Substitutions in a minibinder against an EthD domain-containing protein

The target was an EthD domain-containing protein from Neoarthrinium moseri.

Target sequence: MSKLERVLRLAGTYRRSENLSEKQFYEYISGRHGVECAKIHAKYGVLKYQMAFNTASMRALADSMRISYRMDDHDVEIEYYFKDAAALVALSADKDFQALHIECLPYVQINKSTATMTWIEVYVDNGELVNISSEGKSLQPSFEEQSSVEPALPVANYHDDAGNA

Starting binder sequence: GRSPSEELRERLARLRSQLRELEEAKEFDRNFFAELIADLRYLERRGNSGAAAALERVEELADNYMELYEEQLKKLKREIRELERKIRR

Modelled complex:
């Protein structure tokens, strides 16, 4: 049985700083930050880099469709897709990326930002079923395989230091 | 509907909020890096493979971040002072 290639996703949600309009935020994040970061991401082999703006107009569209779930109120979700954490580590050391990261911080409320790091499982790709056997069984990894990750940095374990490291 | 004077005060309020956000972010990162560096030094003292190299990289990252924060803070503070002078006129 062949193993699926795994893709990591890092996603963050952000709320714009107080007193910024949606337009001011969008013009900076989409117009400058996204463009300049994309150039750097491409250098480091990031597979996809995407932004999803949760504007008032998007929330109004969802409301008109009578979606019953509670709608999130962040302003943007930013997503990175990569093969492994090494790409992210290399990216984080790039000084132009560091400057862009710090440059954007006045535009967001950092205390209301969130992040997730996840493996991606794809079941439909461009309208086609994928990673499902001819018998209708999932071809995704077992939970044990999916949960097997290496830390990007050494991890301190103060209570388990008796030679385990 | 805003008068020119109201527009300047609203821009000043925005800049002050951005300065506050940047100051909070800097303090958060300073504490984060201090804790991470302490963890890596502990591992280095205990012979963990790779901790010394990771420590060097993280210390460089932390130094770069602090430098960038100071540059951006200086820029924001300058903009605020210029706008405060305009409002006083």
């Amino acid at each position: 049985m062949s193993k699926l290639e795994r893709v990591l996703r890092l996603a963050g949600t952000y709320r714009r700083s107080e007193n910024l309009s949606e337009k001011q935020f969008y013009e900076y994040i989409s117009g400058r930050h996204g463009v300049e970061c994309a150039k750097i991401h491409a250098k480091y082999g990031v597979l996809k880099y995407q932004m999803a703006f949760n504007t008032a107009s998007m929330r109004a569209l969802a409301d008109s469709m009578r979606i019953s779930y509670r709608m999130d109120d962040h302003d943007v979700e930013i997503e990175y897709y990569f093969k492994d954490a090494a790409a992210l580590v290399a990216l984080s050391a790039d000084k132009d990326f560091q400057a862009l990261h710090i440059e954007c911080l006045p535009y967001v409320q950092i205390n209301k930002s969130t992040a997730t790091m996840t493996w991606i499982e794809v079941y439909v790709d461009n309208g086609e079923l994928v990673n499902i056997s001819s018998e209708g069984k999932s071809l995704q990894p077992s939970f044990e395989e999916q949960s097997s990750v290496e830390p990007a940095l050494p991890v301190a374990n103060y209570h388990d230091d008796a030679g385990n490291a | 509907g805003r008068s020119p004077s109201e527009e300047l005060r609203e821009r000043l309020a925005r800049l002050r909020s951005q300065l506050r956000e940047l100051e909070e972010a800097k303090e958060f990162d300073r504490n984060f890096f201090a804790e991470l560096i302490a963890d890596l030094r502990y591992l280095e003292r205990r012979g963990n493979s790779g901790a010394a190299a990771a420590l060097e990289r993280v210390e460089e990252l932390a130094d770069n971040y602090m430098e960038l924060y100071e540059e951006q803070l200086k820029k924001l503070k300058r903009e605020i002072r210029e706008l405060e002078r305009k409002i006083r006129r």

All structures and binding changes described here are computational predictions, not experimental observations.

Design 1. With tyrosine in place of Ser17 in helix 1 and threonine in place of Tyr65 in helix 2, the binder scored below the starting design, which remained the running best. No reliable complex was predicted. Ser17 had only grazed the target's Glu18 and Asn19, whereas Tyr65 had lain against its Gln98, His101 and Ile102. Losing that ring was a plausible cause, but neither substitution was tested alone.

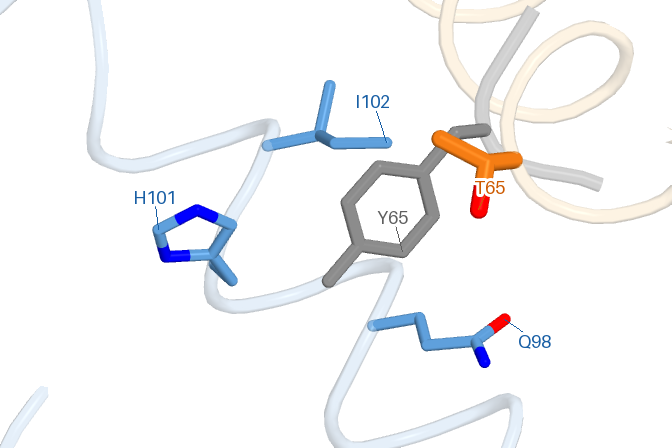
Threonine (new, orange) in place of Tyr65 (old, gray), with the target's Gln98, His101 and Ile102 in blue. Each close-up shows one of several predicted models, with close polar atoms joined by dashes; the text counts only contacts that most of the models share.

Design 2. Arginine in place of Leu61, in helix 2, was predicted to boost binding. Leucine had touched the target's Gln98; arginine kept that contact and reached Ser92, so a longer, polar side chain seemed to suit this polar patch. Helix 1 contacts also shifted, with the binder's Glu21 gaining a hydrogen bond to the backbone of target Ile110. This became the running best.

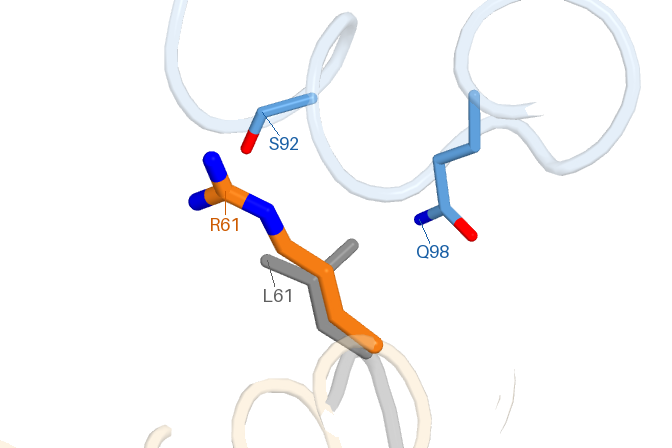
Arginine in place of Leu61, with target Ser92 and Gln98.

Design 3. Phenylalanine in place of Ala51, in helix 2, sent computed binding sharply down and was dropped. Alanine had brushed the target's Pro154, and the variant could not be placed with confidence. The ring may have been too bulky to settle beside that loop.

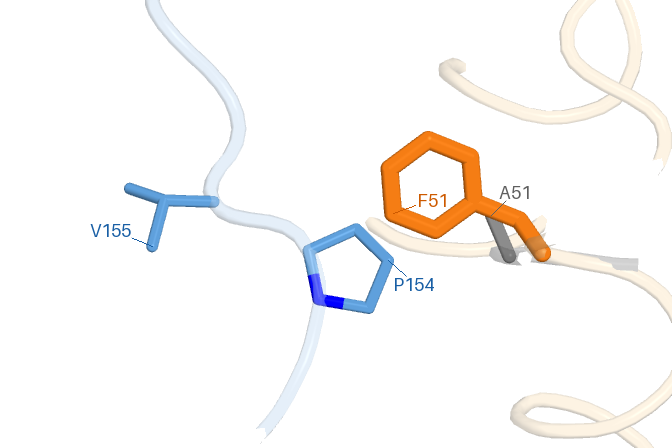
Phenylalanine in place of Ala51, overlaid on the earlier pose, with target Pro154 and Val155.

Design 4. Alanine in place of Arg14 in helix 1, together with phenylalanine in place of Ala51, scored far below the running best and was discarded. Arg14 had rested against the target's Glu18 and Asn19. Again no dependable complex emerged, but Phe51 alone had done the same, so this revealed little about position 14.

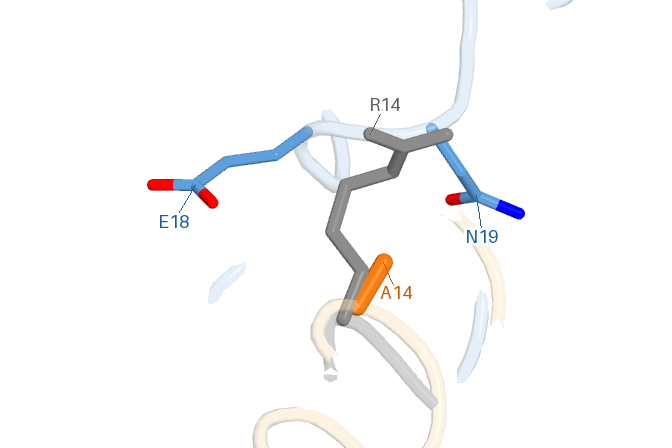
Alanine in place of Arg14, overlaid on the earlier pose, with target Glu18 and Asn19.

Design 5. With glutamate in place of Asp39 and tryptophan in place of Leu40, both in helix 1, the modelled interaction got much weaker, and neither was kept. Asp39 had contacted the target's Ala156 and hydrogen-bonded to Tyr158, while Leu40 had skimmed target Pro154. The variant's placement was uncertain; either a longer acid or a bulky ring could have disturbed the fit.

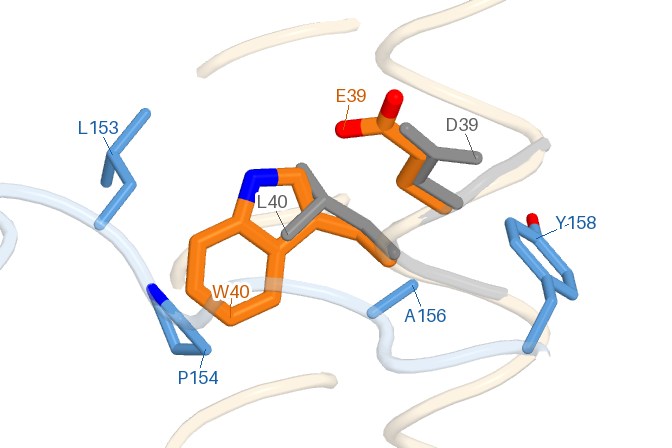
Glutamate in place of Asp39 and tryptophan in place of Leu40, overlaid on the earlier pose, with target Leu153, Pro154, Ala156 and Tyr158.

Design 6. Isoleucine in place of Asp39 was far inferior by the score and was set aside. No credible arrangement on the target was found. Isoleucine's branched, nonpolar side chain could not reproduce the hydrogen bond to target Tyr158. Together with design 5, this suggested that the site favored a short polar residue.

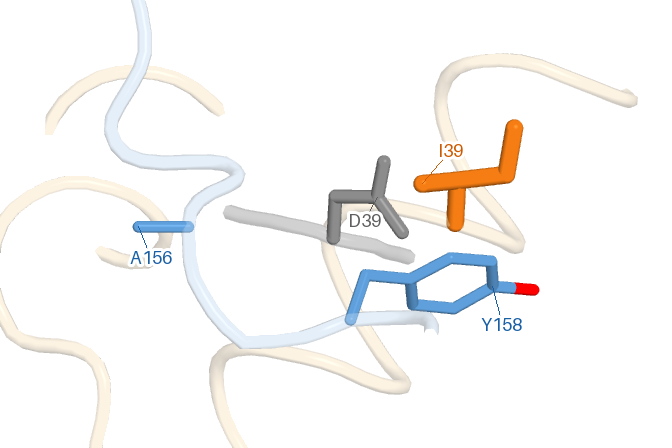
Isoleucine in place of Asp39, with target Ala156 and Tyr158.

Design 7. Tryptophan in place of Gln18, in helix 1, was predicted to diminish binding, leaving the running best unchanged. Glutamine had hydrogen-bonded to the target's Ser17 and the backbone of its Pro106; tryptophan simply leaned on Pro106. In helix 2, the binder's Glu60 lost touch with target Lys95, and its Arg61 with target Gln98. The large, rigid ring may have shifted how the binder sat.

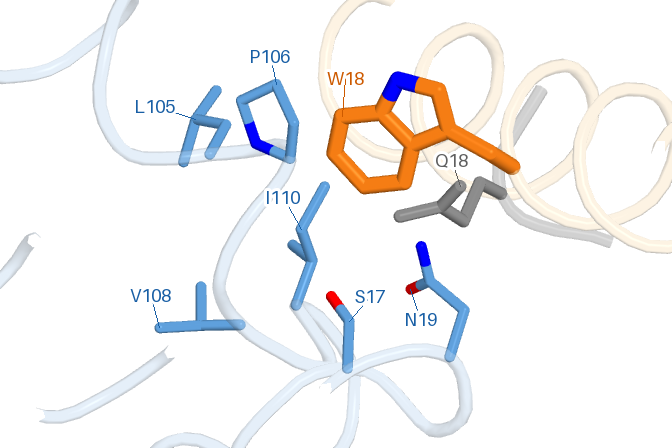
Tryptophan in place of Gln18, with nearby target residues including Ser17 and Pro106.

Design 8. With lysine in place of both Glu24 in helix 1 and Arg57 in helix 2, computed binding went up, giving a new running best. Neither original residue had consistently touched the target. Lys24 now grazed target Ile110, and Lys57 stayed clear. The binder's Ser17 gained hydrogen bonds to target Asn19 and the Glu18 backbone, while some contacts elsewhere disappeared. The contacts did not clearly explain the gain or single out either lysine.

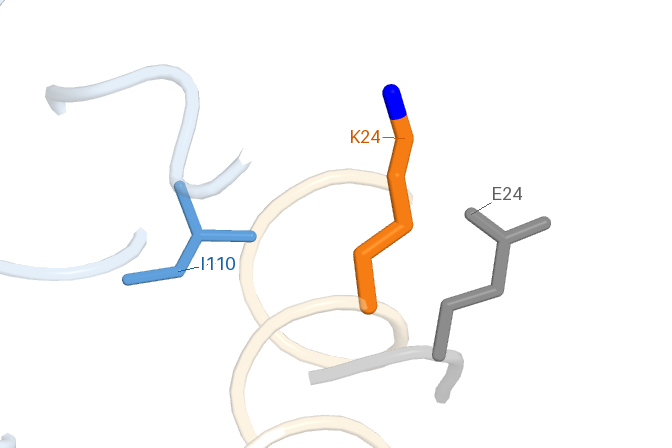
Lysine in place of Glu24, with target Ile110.

Design 9. Arginine in place of Ser17 and tryptophan in place of Lys24, both in helix 1, scored below the running best and were not retained. Arginine traded serine's hydrogen bonds for a salt bridge with target Glu18, while tryptophan, like lysine, only brushed target Ile110. The binder's Leu22 also lost contact with target Pro106. A small polar residue may have fitted position 17 better, although the paired substitutions left this unsettled.

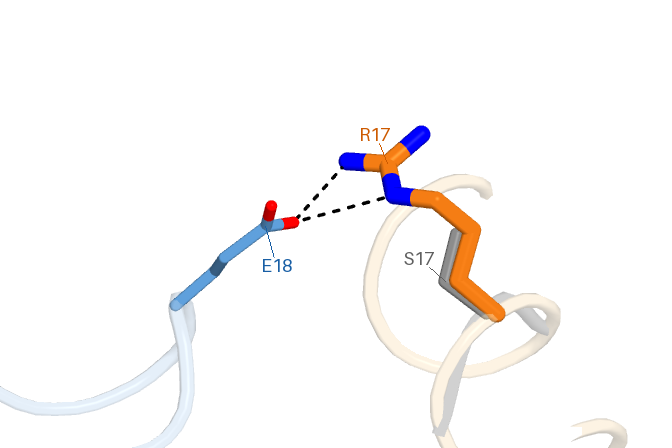
Arginine in place of Ser17, with the old binder overlaid on the new pose and target Glu18 shown.

Design 10. Valine in place of Ala54, in helix 2, made the modelled interaction much weaker and was dropped. Alanine had made only glancing contact with target Leu153, yet the variant yielded no trustworthy complex. There may have been little room for branching, and valine also favors helices less than alanine does.

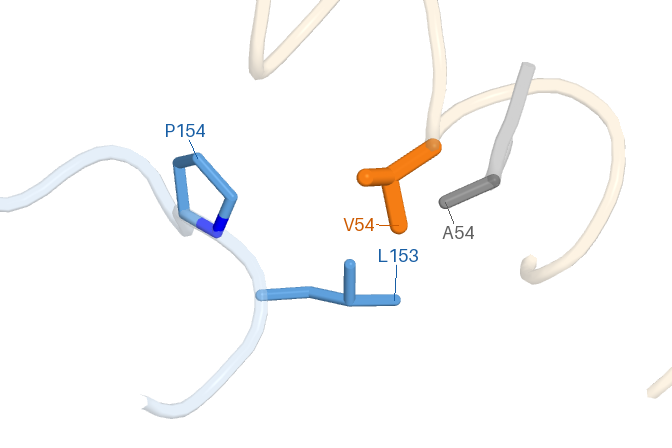
Valine in place of Ala54, with target Leu153 and Pro154.

Design 11. Tryptophan in place of Tyr42, in helix 1, scored about level with the running best and was not adopted. Tyrosine had touched the target's Tyr158 and hydrogen-bonded to its Asp161. Tryptophan lost the bond but spread across target Ala156, Asn157, Tyr158 and Asp161. The broader contact brought no predicted benefit, suggesting that this position contributed little.

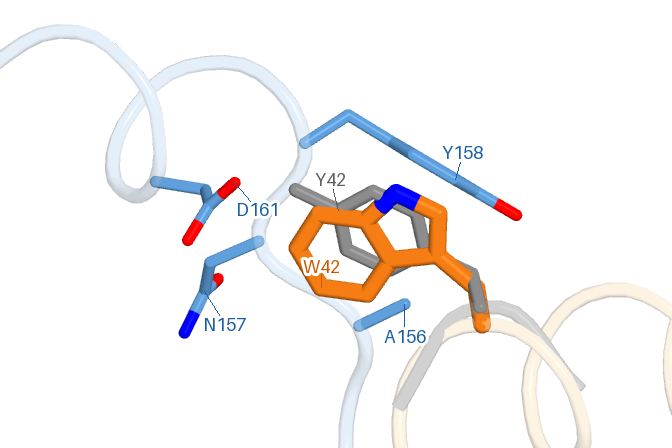
Tryptophan in place of Tyr42, with target Ala156, Asn157, Tyr158 and Asp161.

Design 12. With aspartate in place of Glu21 in helix 1 and arginine in place of Tyr69 in helix 2, computed binding went down steeply, and the pair was discarded. Glu21 had lain along the target's Pro106, Val108 and Gln109, and Tyr69 had covered its Ile102 and Leu105. The complex could no longer be modelled reliably. A shorter reach at 21 or a charge against hydrophobic side chains at 69 could each have been responsible.

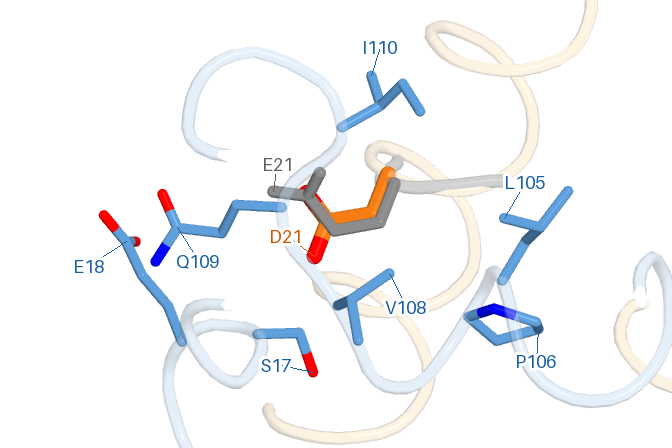
Aspartate in place of Glu21, overlaid on the earlier pose, with target residues including Pro106, Val108 and Gln109.

Design 13. Methionine in place of Ala13 and valine in place of Leu43, both in helix 1, left computed binding roughly unchanged, so the running best stood. Methionine made fuller contact with target Asn19 than alanine had. The shorter valine kept target Ala156 but lost Pro154 and Val155. The effects may have cancelled, or both may have been small.

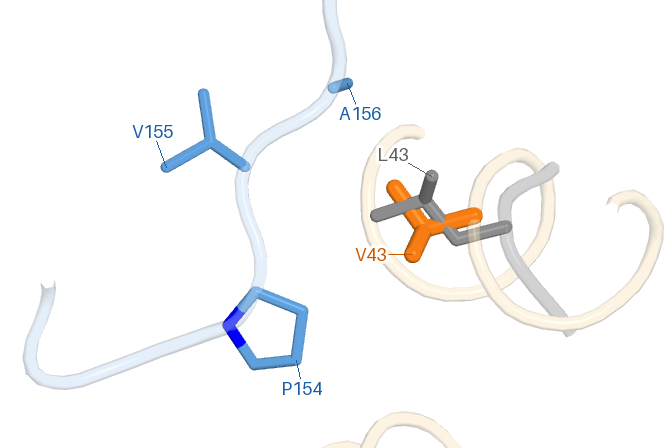
Valine in place of Leu43, with target Pro154, Val155 and Ala156.

Design 14. Alanine in place of both Arg14 and Tyr42, in helix 1, was about equal by the score and was not carried forward. Arg14 had contacted the target's Asn19, Leu20 and Gln24, whereas Ala14 only skimmed target residues 18 to 20. Ala42 made no lasting contact, and the binder's Asp39 lost its hydrogen bond to target Tyr158. Neither large side chain appeared essential, nor did that bond by itself.

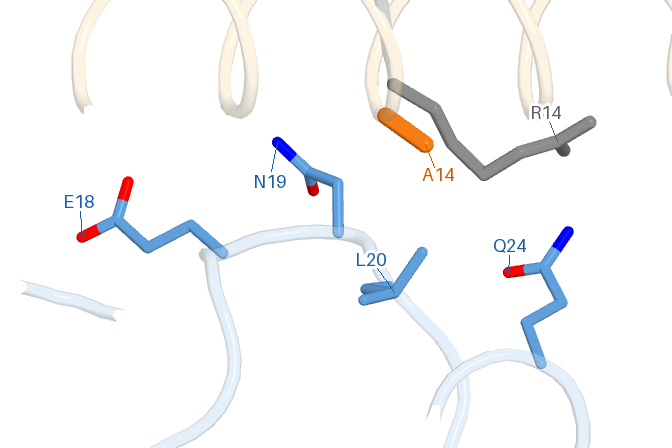
Alanine in place of Arg14, with target Glu18, Asn19, Leu20 and Gln24.

Design 15. Asparagine in place of Ala54, in helix 2, was predicted to diminish binding greatly and was left behind. Alanine's light touch on target Leu153 gave way to an uncertain placement. Since polar asparagine fared like nonpolar valine, their shared extra bulk or poorer helix preference was a likelier cause than polarity.

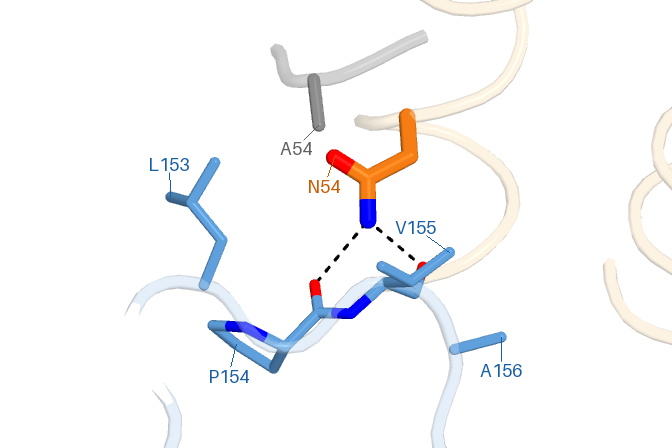
Asparagine in place of Ala54, with the target stretch from Leu153 to Ala156.

Design 16. With alanine in place of Arg14 and methionine in place of Gln18, both in helix 1, the modelled interaction got stronger, and this became the running best. Ala14 kept target Asn19 and Leu20 but lost Gln24. Gln18 had touched target Pro106, and methionine reached Tyr107 as well. Its flexible, hydrophobic chain plausibly fitted these rings better than rigid tryptophan had. Design 14 hinted that Ala14 was neutral, but neither substitution was tested alone.

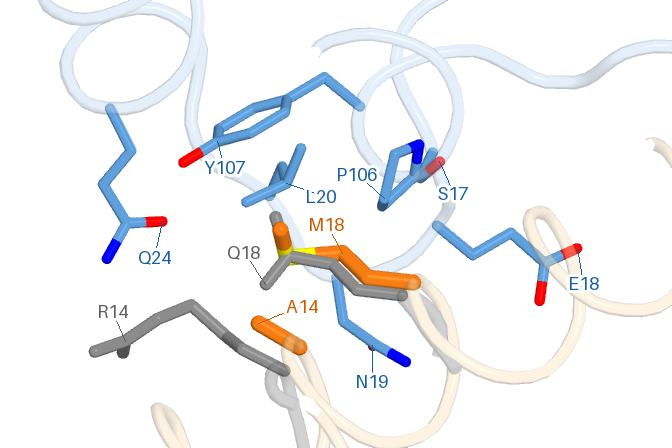
Alanine in place of Arg14 and methionine in place of Gln18, with target residues including Asn19, Leu20, Pro106 and Tyr107.

Design 17. Phenylalanine in place of Ala51, in helix 2, scored below the running best and was not kept. This time a complex was predicted, but the ring made no consistent target contact where alanine had grazed target Pro154. The binder's Leu36 lost target Leu153, and its Asp39 lost target Ala156 and the hydrogen bond to Tyr158. The added bulk appeared to unsettle the fit along this loop.

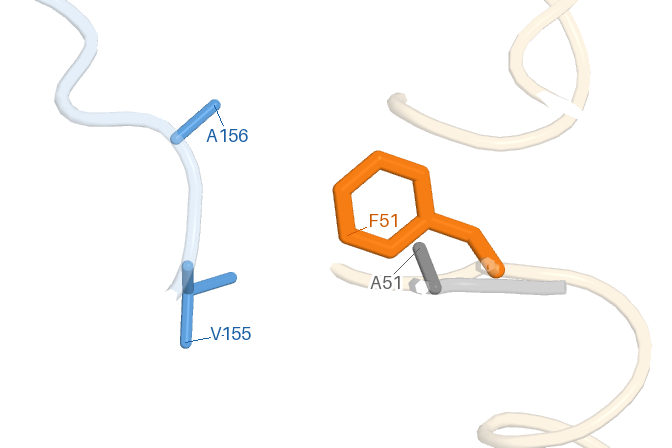
Phenylalanine in place of Ala51, with the old binder overlaid on the new pose and target Val155 and Ala156 shown.

Design 16 was the best overall, scoring far above the start with a confidently predicted interface. It carried alanine in place of Arg14, methionine in place of Gln18, lysine in place of Glu24 and Arg57, and arginine in place of Leu61.

Final binder sequence: GRSPSEELRERLAALRSMLRELEKAKEFDRNFFAELIADLRYLERRGNSGAAAALEKVEERADNYMELYEEQLKKLKREIRELERKIRR

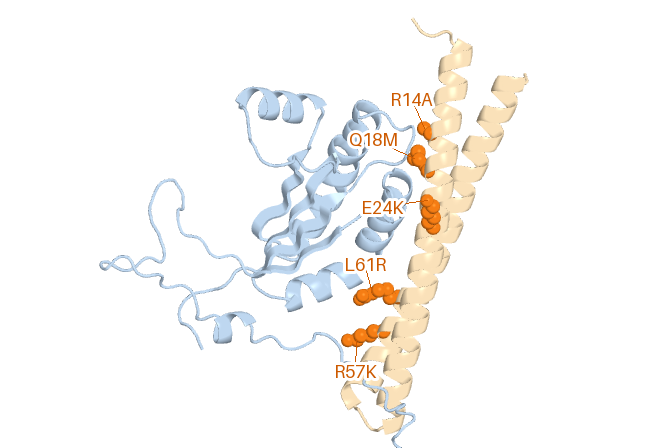
The final complex, with the target pale blue, the binder pale orange and side chains that differ from the start as orange spheres.

Along the target's surface from Ser92 to Ile110, the predictions favored hydrophobic contacts bordered by polar ones. The binder's Tyr65, Leu68 and Tyr69 surrounded target Ile102, its Met18 and Leu22 met target Pro106, and its Glu21 reached the backbone of target Ile110. At the polar end, binder Arg61 touched target Ser92, while Glu60 paired with target Lys95 and Asn64 with target Gln98. Of these binder residues, only Arg61 was supported by an isolated gain; the rest were inferred from contacts or paired substitutions.

Beside the target's Glu18 and Asn19, the predictions leaned toward a small hydrogen-bonding serine at binder position 17, and alanine sufficed at 14. Along the target loop from Leu153 to Tyr158, where binder Leu36 and Leu43 rested, they favored a short aspartate at 39 and alanines at 51 and 54, while 42 was tolerant. They argued against enlarging those two alanines, or placing isoleucine at 39 or tryptophan at 18, and less conclusively against replacing Glu21, Tyr65 or Tyr69.